Researcher: The binder covers a patch of strands and loops on a mannose-6-phosphate isomerase type II C-terminal domain-containing protein from Cytophagales.

Target: MKSKAKTYTRNDVNVYKDSGSWGQFEQYCHKEPCTVKLINIKAGKELSLQYHENRSEFWKIISGDPILVIGDMIIEGQKDDEFFIPTLTEHQIITQGKPATILEIAYGVFEEADTERSIKESTSV

Starting minibinder: MSLEEEIEELREAFEELMEVAEELGVTDEEFLERLRIIARSYRLFMRLSREGRNSERVLRILLRAIKRVIRRLIRAMRESYRRERR

A model of the two together, with the target as the first chain:
């Protein structure tokens, strides 16, 4: 099959899991470009609503109870909740009375220009 | 825009959604599931509002998010109808 050149992009995040009598591991990236961040957000704050054309994301809530907007879903997150954000899916994090820490793994070649903001607001970050 | 104004706009958006669904004859299970998602989001807003732990700014952001979901559904229904009638 002939394909055009394209940026690496995943619409599904496959976490590989292996286990035995010793325990288990979970593998989030294997021989692929990814960017890993811990995002620390103060209480009562929000990030800009955005989406990406060539980047998908995995989020794991490390601490806090942030409100997450992911596509059509609006969810109150809890520690250890995991979310998959495909390309072209609007997403936003909003903190309540507690700060939040979220592990983000972004798949694909990161480009600053690949971030689109869905809403213009006078004070958005 | 005040919290009260955001609530009024949400009500108007929902009324428009129901009017469009009636006009286009949309009653299938996919539409009902989307209504359930909207209802669940509004119940979250109501609970957080009652709990009193969030600023009006946060509550307005939630109402805007629900309104966006509603408007996206309206747009999708209209586009699907046009495609089928071509």
């Amino acid at each position: 099959m002939k394909s055009k050149a394209k940026t690496y992009t995943r619409n599904d995040v496959n976490v590989y899991k292996d286990s035995g009598s010793w325990g288990q591991f979970e593998q989030y990236c294997h021989k692929e470009p990814c960017t890993v961040k811990l995002i620390n957000i103060k209480a009562g704050k929000e990030l800009s609503l955005q989406y990406h054309e060539n980047r998908s994301e995995f989020w794991k809530i490390i601490s806090g109870d942030p409100i997450l907007v992911i596509g059509d879903m609006i969810i109150e997150g809890q520690k250890d909740d995991e979310f998959f954000i495909p390309t072209l899916t609007e997403h936003q994090i909003i903190t309540q009375g507690k700060p939040a820490t979220i592990l983000e793994i972004a798949y694909g070649v990161f480009e600053e220009a690949d971030t689109e903001r869905s809403i213009k607001e006078s004070t958005s970050v | 825009m005040s919290l009260e104004e955001e609530i009024e706009e949400l009500r108007e958006a929902f009324e428009e959604l129901m009017e469009v669904a009636e006009e286009l004859g949309v009653t299938d299970e996919e539409f009902l599931e989307r209504l359930r998602i909207i209802a669940r989001s509004y119940r979250l807003f109501m609970r957080l509002s009652r709990e009193g732990r969030n600023s009006e700014r946060v509550l307005r952001i939630l109402l805007r998010a629900i309104k966006r979901v509603i408007r996206r559904l309206i747009r999708a229904m209209r586009e699907s109808y046009r495609r089928e009638r071509r």

What does that surface offer?

Modeller: The target's I67, V69, M73, I74 and I94 form a hydrophobic patch, bordered by acidic E46, D72, E76 and E90. The binder meets it with helices 2 and 3 and their connecting loop. All structures and binding effects here are predictions from computer models, not measurements. Each mutant is compared with the reference, the best design so far.

Researcher: What does R68S do to the binder?

Modeller: The calculation disfavors it. R68, on helix 3, lies against target L49, whereas serine makes no lasting contact, probably for lack of reach. Binder I61 also loses contact with target E46.

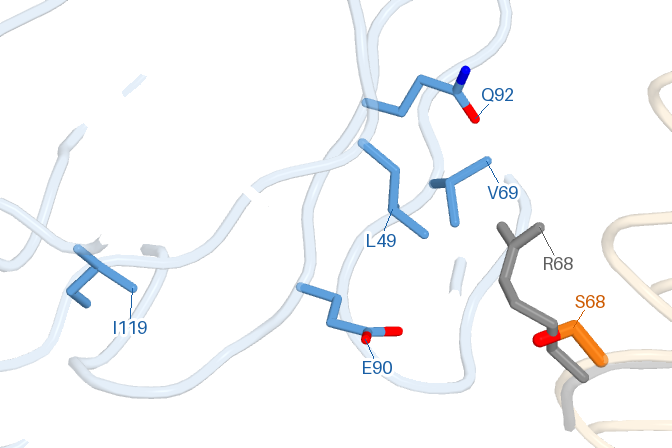
R68S near target L49 and E90, with the old side chain gray, the new one orange and target residues blue. Only one of the repeated predictions is pictured each time, with dashes for its possible hydrogen bonds; only those that persist from model to model count as bonds in the text.

Researcher: And R34E, R40I, L44N and I66M together?

Modeller: They are predicted to destabilize the complex greatly, and the mutant has no reliable placement. Reversing the charge that pairs with target D72 could contribute, but no edit is isolated.

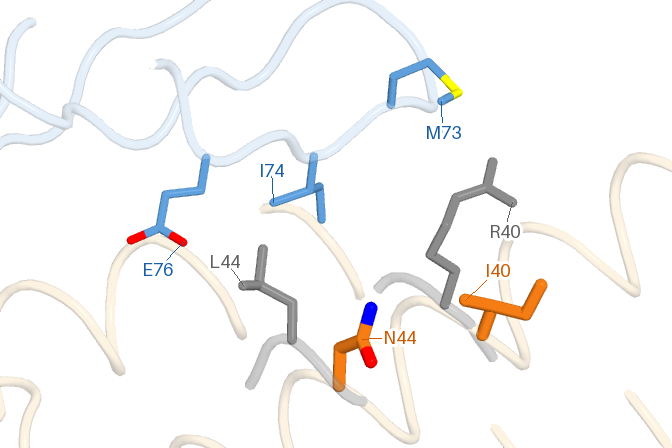
L44N and R40I, overlaid on the reference pose, near target M73, I74 and E76.

Researcher: What about L44Y, L48N, R53Y and N54Q?

Modeller: This mutant is strongly disfavored, and its position is uncertain. The edits replace helix 2 leucines touching target I74 and I67, plus a loop asparagine bonded to target Q96; their separate effects are unknown.

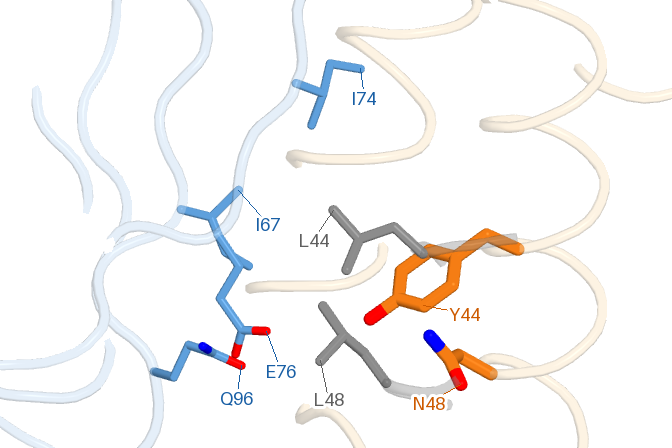
L44Y and L48N, overlaid on the reference pose, near target I67, I74 and E76.

Researcher: How do R40K, I61M, I66Y and R72K fare?

Modeller: They are predicted to destabilize the complex. The binder shifts, although M61 and Y66 keep their predecessors' partners. R72 engaged the target's G71 backbone, D72 and E90; lysine keeps only E90, which may contribute.

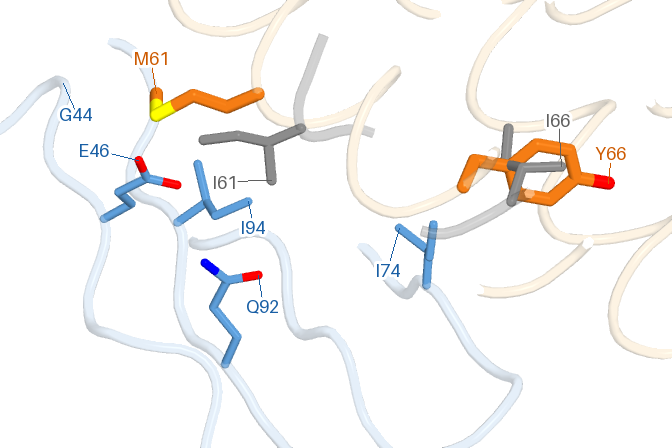
I61M and I66Y with target E46, I74 and I94.

Researcher: And L44I, R57Y, I61Q and R72N?

Modeller: The calculation disfavors them. Position 44 moves from target I74 to E76, while Q61 keeps its neighbors. On helix 3, Y57 and N72 replace salt bridges to the target with uncharged contacts, plausibly a poorer match for this acidic border.

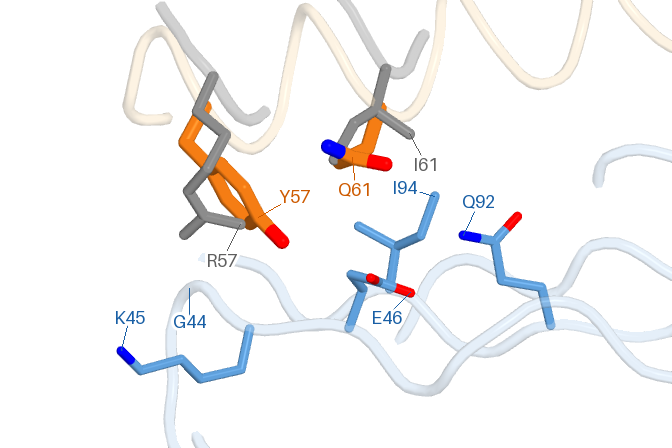
I61Q and R57Y with target K45, E46 and I94.

Researcher: What happens with I61E alone?

Modeller: It is predicted to destabilize the complex. Isoleucine rests against target E46 and I94; glutamate brings a negative charge close to E46, so repulsion is the likely cause.

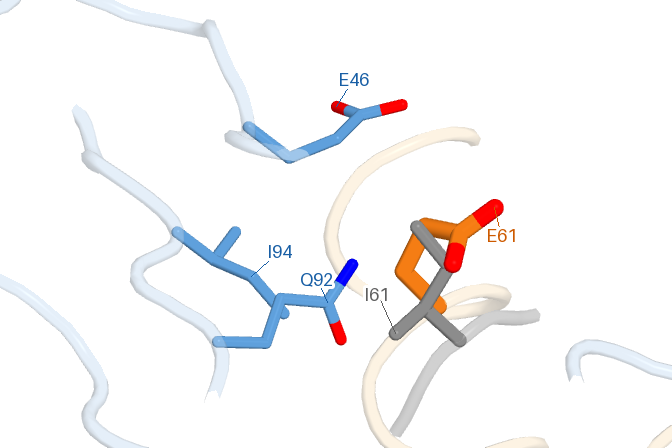
I61E beside target E46 and I94.

Researcher: And R72H?

Modeller: The calculation disfavors it. Histidine only grazes target D72 and E90, losing both salt bridges and the hydrogen bond to G71. Arginine's length and charge seem suited to spanning this site.

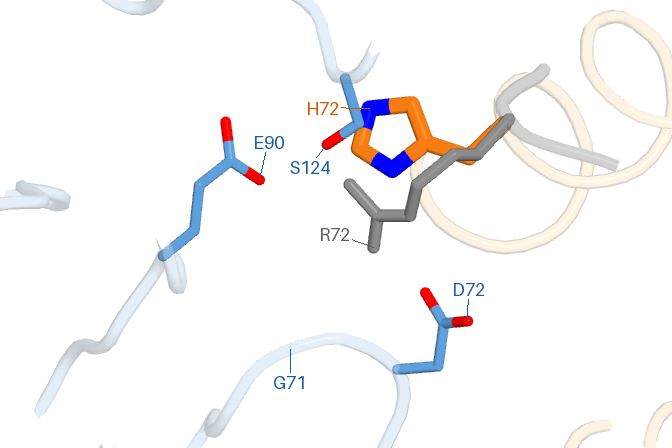
R72H beside target G71, D72 and E90.

Researcher: What does A65F do?

Modeller: It is predicted to destabilize the complex. Alanine on helix 3 touches target I74, and phenylalanine adds V69 and D72. However, binder S41 stops packing against I74 and I61 leaves target I94, suggesting that the ring disturbs its neighbors' fit.

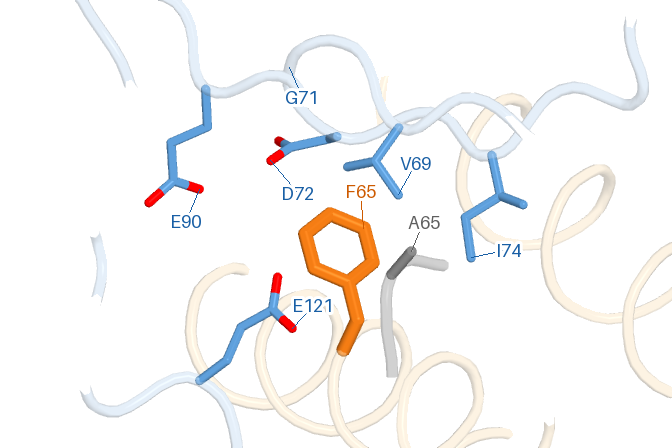
A65F among target V69, D72 and I74.

Researcher: What about R57N?

Modeller: Predicted stability is essentially unchanged, so the reference stays. Asparagine gives up the salt bridge to target E46, which suggests that this pairing contributes little here.

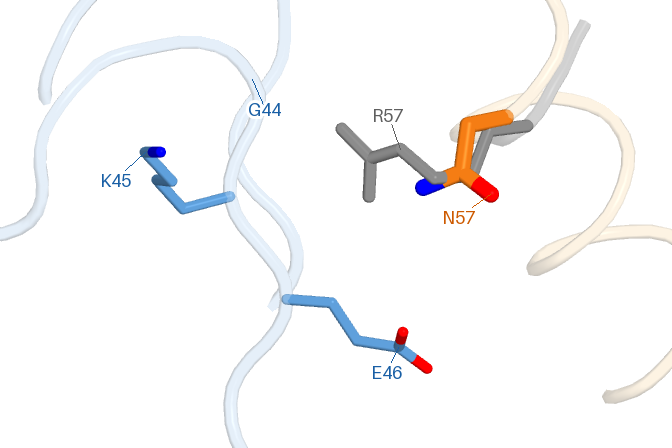
R57N near target G44, K45 and E46.

Researcher: And L44A, N54D, L62F and I66F?

Modeller: The calculation strongly disfavors this mutant and cannot place it with confidence. Two rings replace helix 3 side chains facing target I67 and I74. Crowding is possible, but the other edits could also matter.

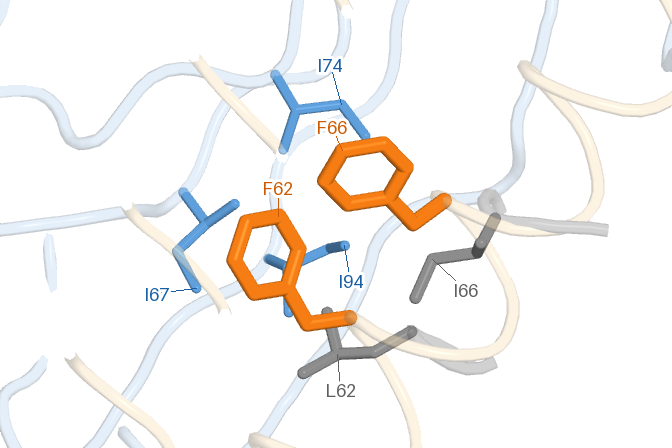
L62F and I66F with target I67, I74 and I94.

Researcher: How does L48Y fare?

Modeller: It is predicted to stabilize the complex and becomes the reference. Tyrosine on helix 2 keeps leucine's contact with target I67, while also touching and hydrogen-bonding to E76. Its ring and hydroxyl appear to suit this boundary between hydrophobic and acidic surface, although binder N54 loses target Q96.

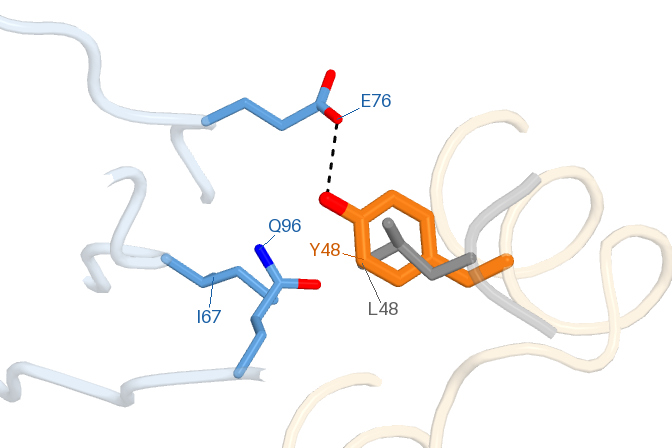
L48Y with target I67, E76 and Q96.

Researcher: And R47L?

Modeller: A large destabilization is predicted. R47, on helix 2, forms a salt bridge with target E76, whereas leucine finds no steady partner. Losing positive charge beside that acid probably contributes.

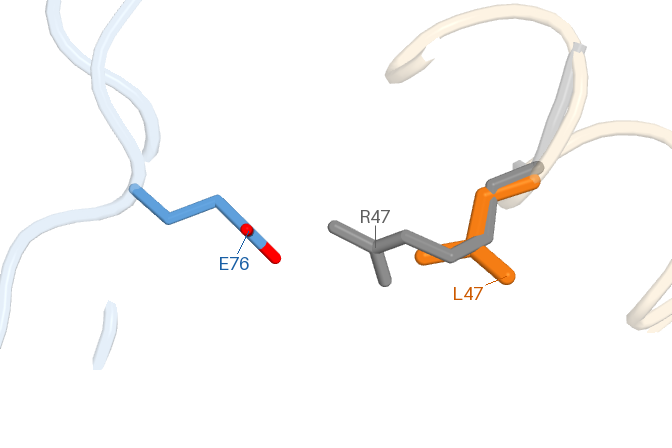
R47L beside target E76.

Researcher: What about R40N, R57F, I61V and R72A?

Modeller: They are strongly disfavored by the calculation. F57 and V61 still touch the target, but the salt bridges from positions 57 and 72 disappear, as does some packing against target I67 and I74. Losing R72 is a plausible contributor, given the histidine result.

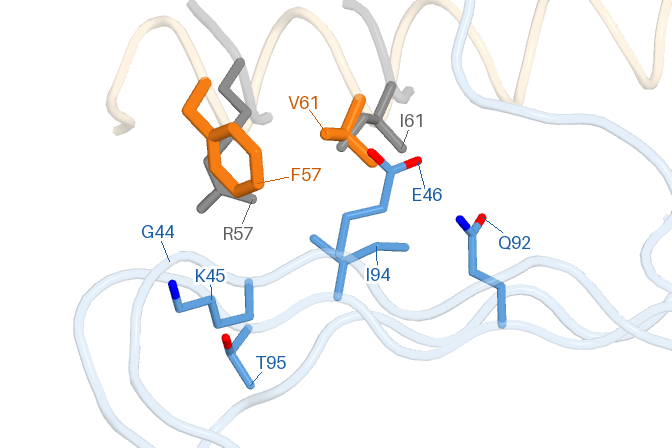
R57F and I61V with target G44, K45, E46 and I94.

Researcher: What does V69A do in the binder?

Modeller: The calculation favors it, and it joins Y48 in the reference. Like valine, alanine on helix 3 touches target D72. Binder S41 gains hydrogen bonds to the target backbone at D72 and I74, so the smaller side chain may let the helices settle closer.

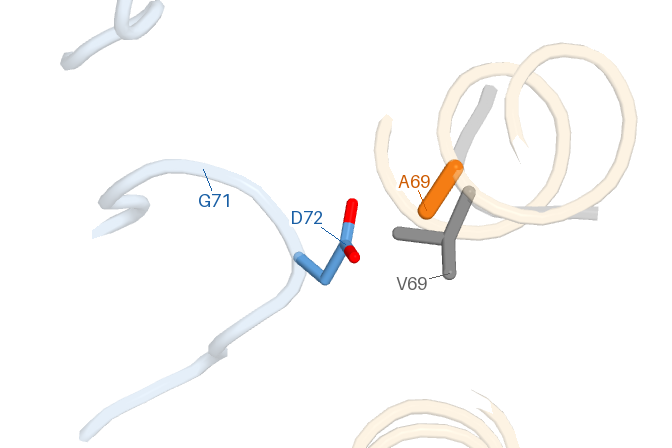
V69A beside target G71 and D72.

Researcher: And S41N, F45I, I66N and S80H?

Modeller: Together they are predicted to stabilize the complex, and all four carry forward. N41 keeps serine's backbone hydrogen bonds. I45 now brushes target I74, N66 largely withdraws from it, and H80 makes no lasting contact. These contacts do not explain the gain or single out an edit.

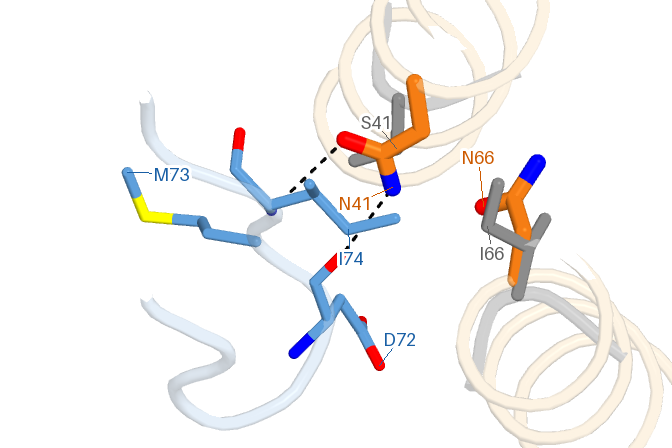
S41N and I66N with target D72, M73 and I74.

Researcher: What about L44N alone?

Modeller: The calculation is roughly indifferent, and leucine stays. Asparagine loses the contacts with target I74 and E76. Binder R47's salt bridge goes too, so that bridge alone may not explain the R47L penalty.

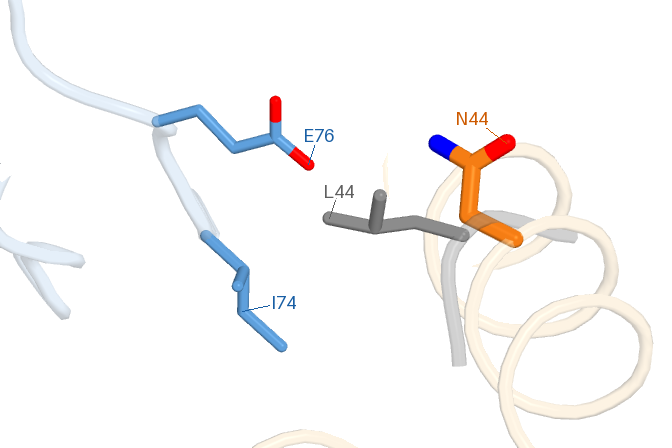
L44N near target I74 and E76.

Researcher: And Y48K?

Modeller: Predicted stability hardly changes, and tyrosine stays. Lysine gives up target I67 but forms a salt bridge with E76, apparently a comparable trade.

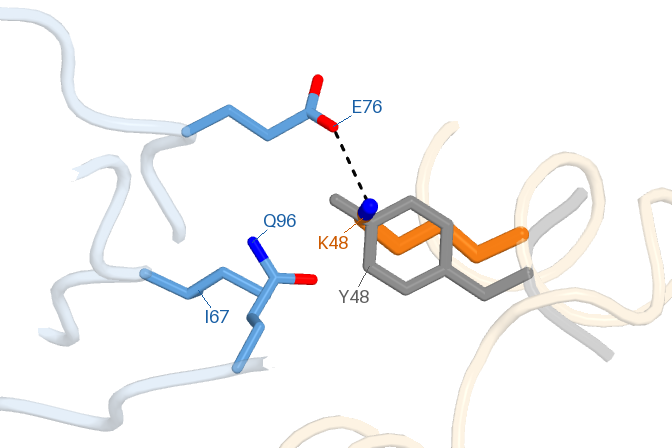
Y48K with target I67, E76 and Q96.

Researcher: Which design is best overall?

Modeller: The one carrying S41N, F45I, L48Y, I66N, V69A and S80H. The calculation strongly favors it over the start, with a confidently modelled interface.

Final sequence: MSLEEEIEELREAFEELMEVAEELGVTDEEFLERLRIIARNYRLIMRYSREGRNSERVLRILLRANKRAIRRLIRAMREHYRRERR

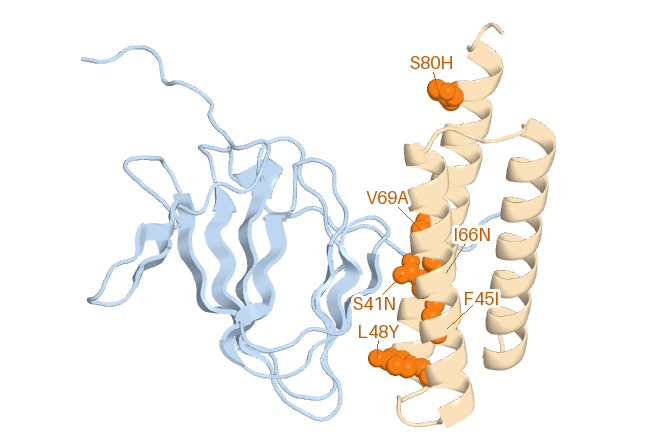
The final complex, with the target pale blue, the binder pale orange and changed side chains as orange spheres.

Researcher: What does this target want from a binder?

Modeller: The predictions favor a compact hydrophobic center with polar and positive side chains around it. Binder I61 and L62 cover target I94, I67 and I74, alanine suits positions 65 and 69, and serine or asparagine at 41 bonds to the target backbone.

Around the edge, they favor arginine at binder positions 47, 68 and 72, and tyrosine or lysine at 48 to engage target E76. R34 pairs with target D72, though it is never edited alone. Positions 44 and 57 each tolerate asparagine. The changes to avoid are a negative charge at 61, a bulky ring at 65, and shorter, uncharged replacements for the arginines at 47, 68 and 72.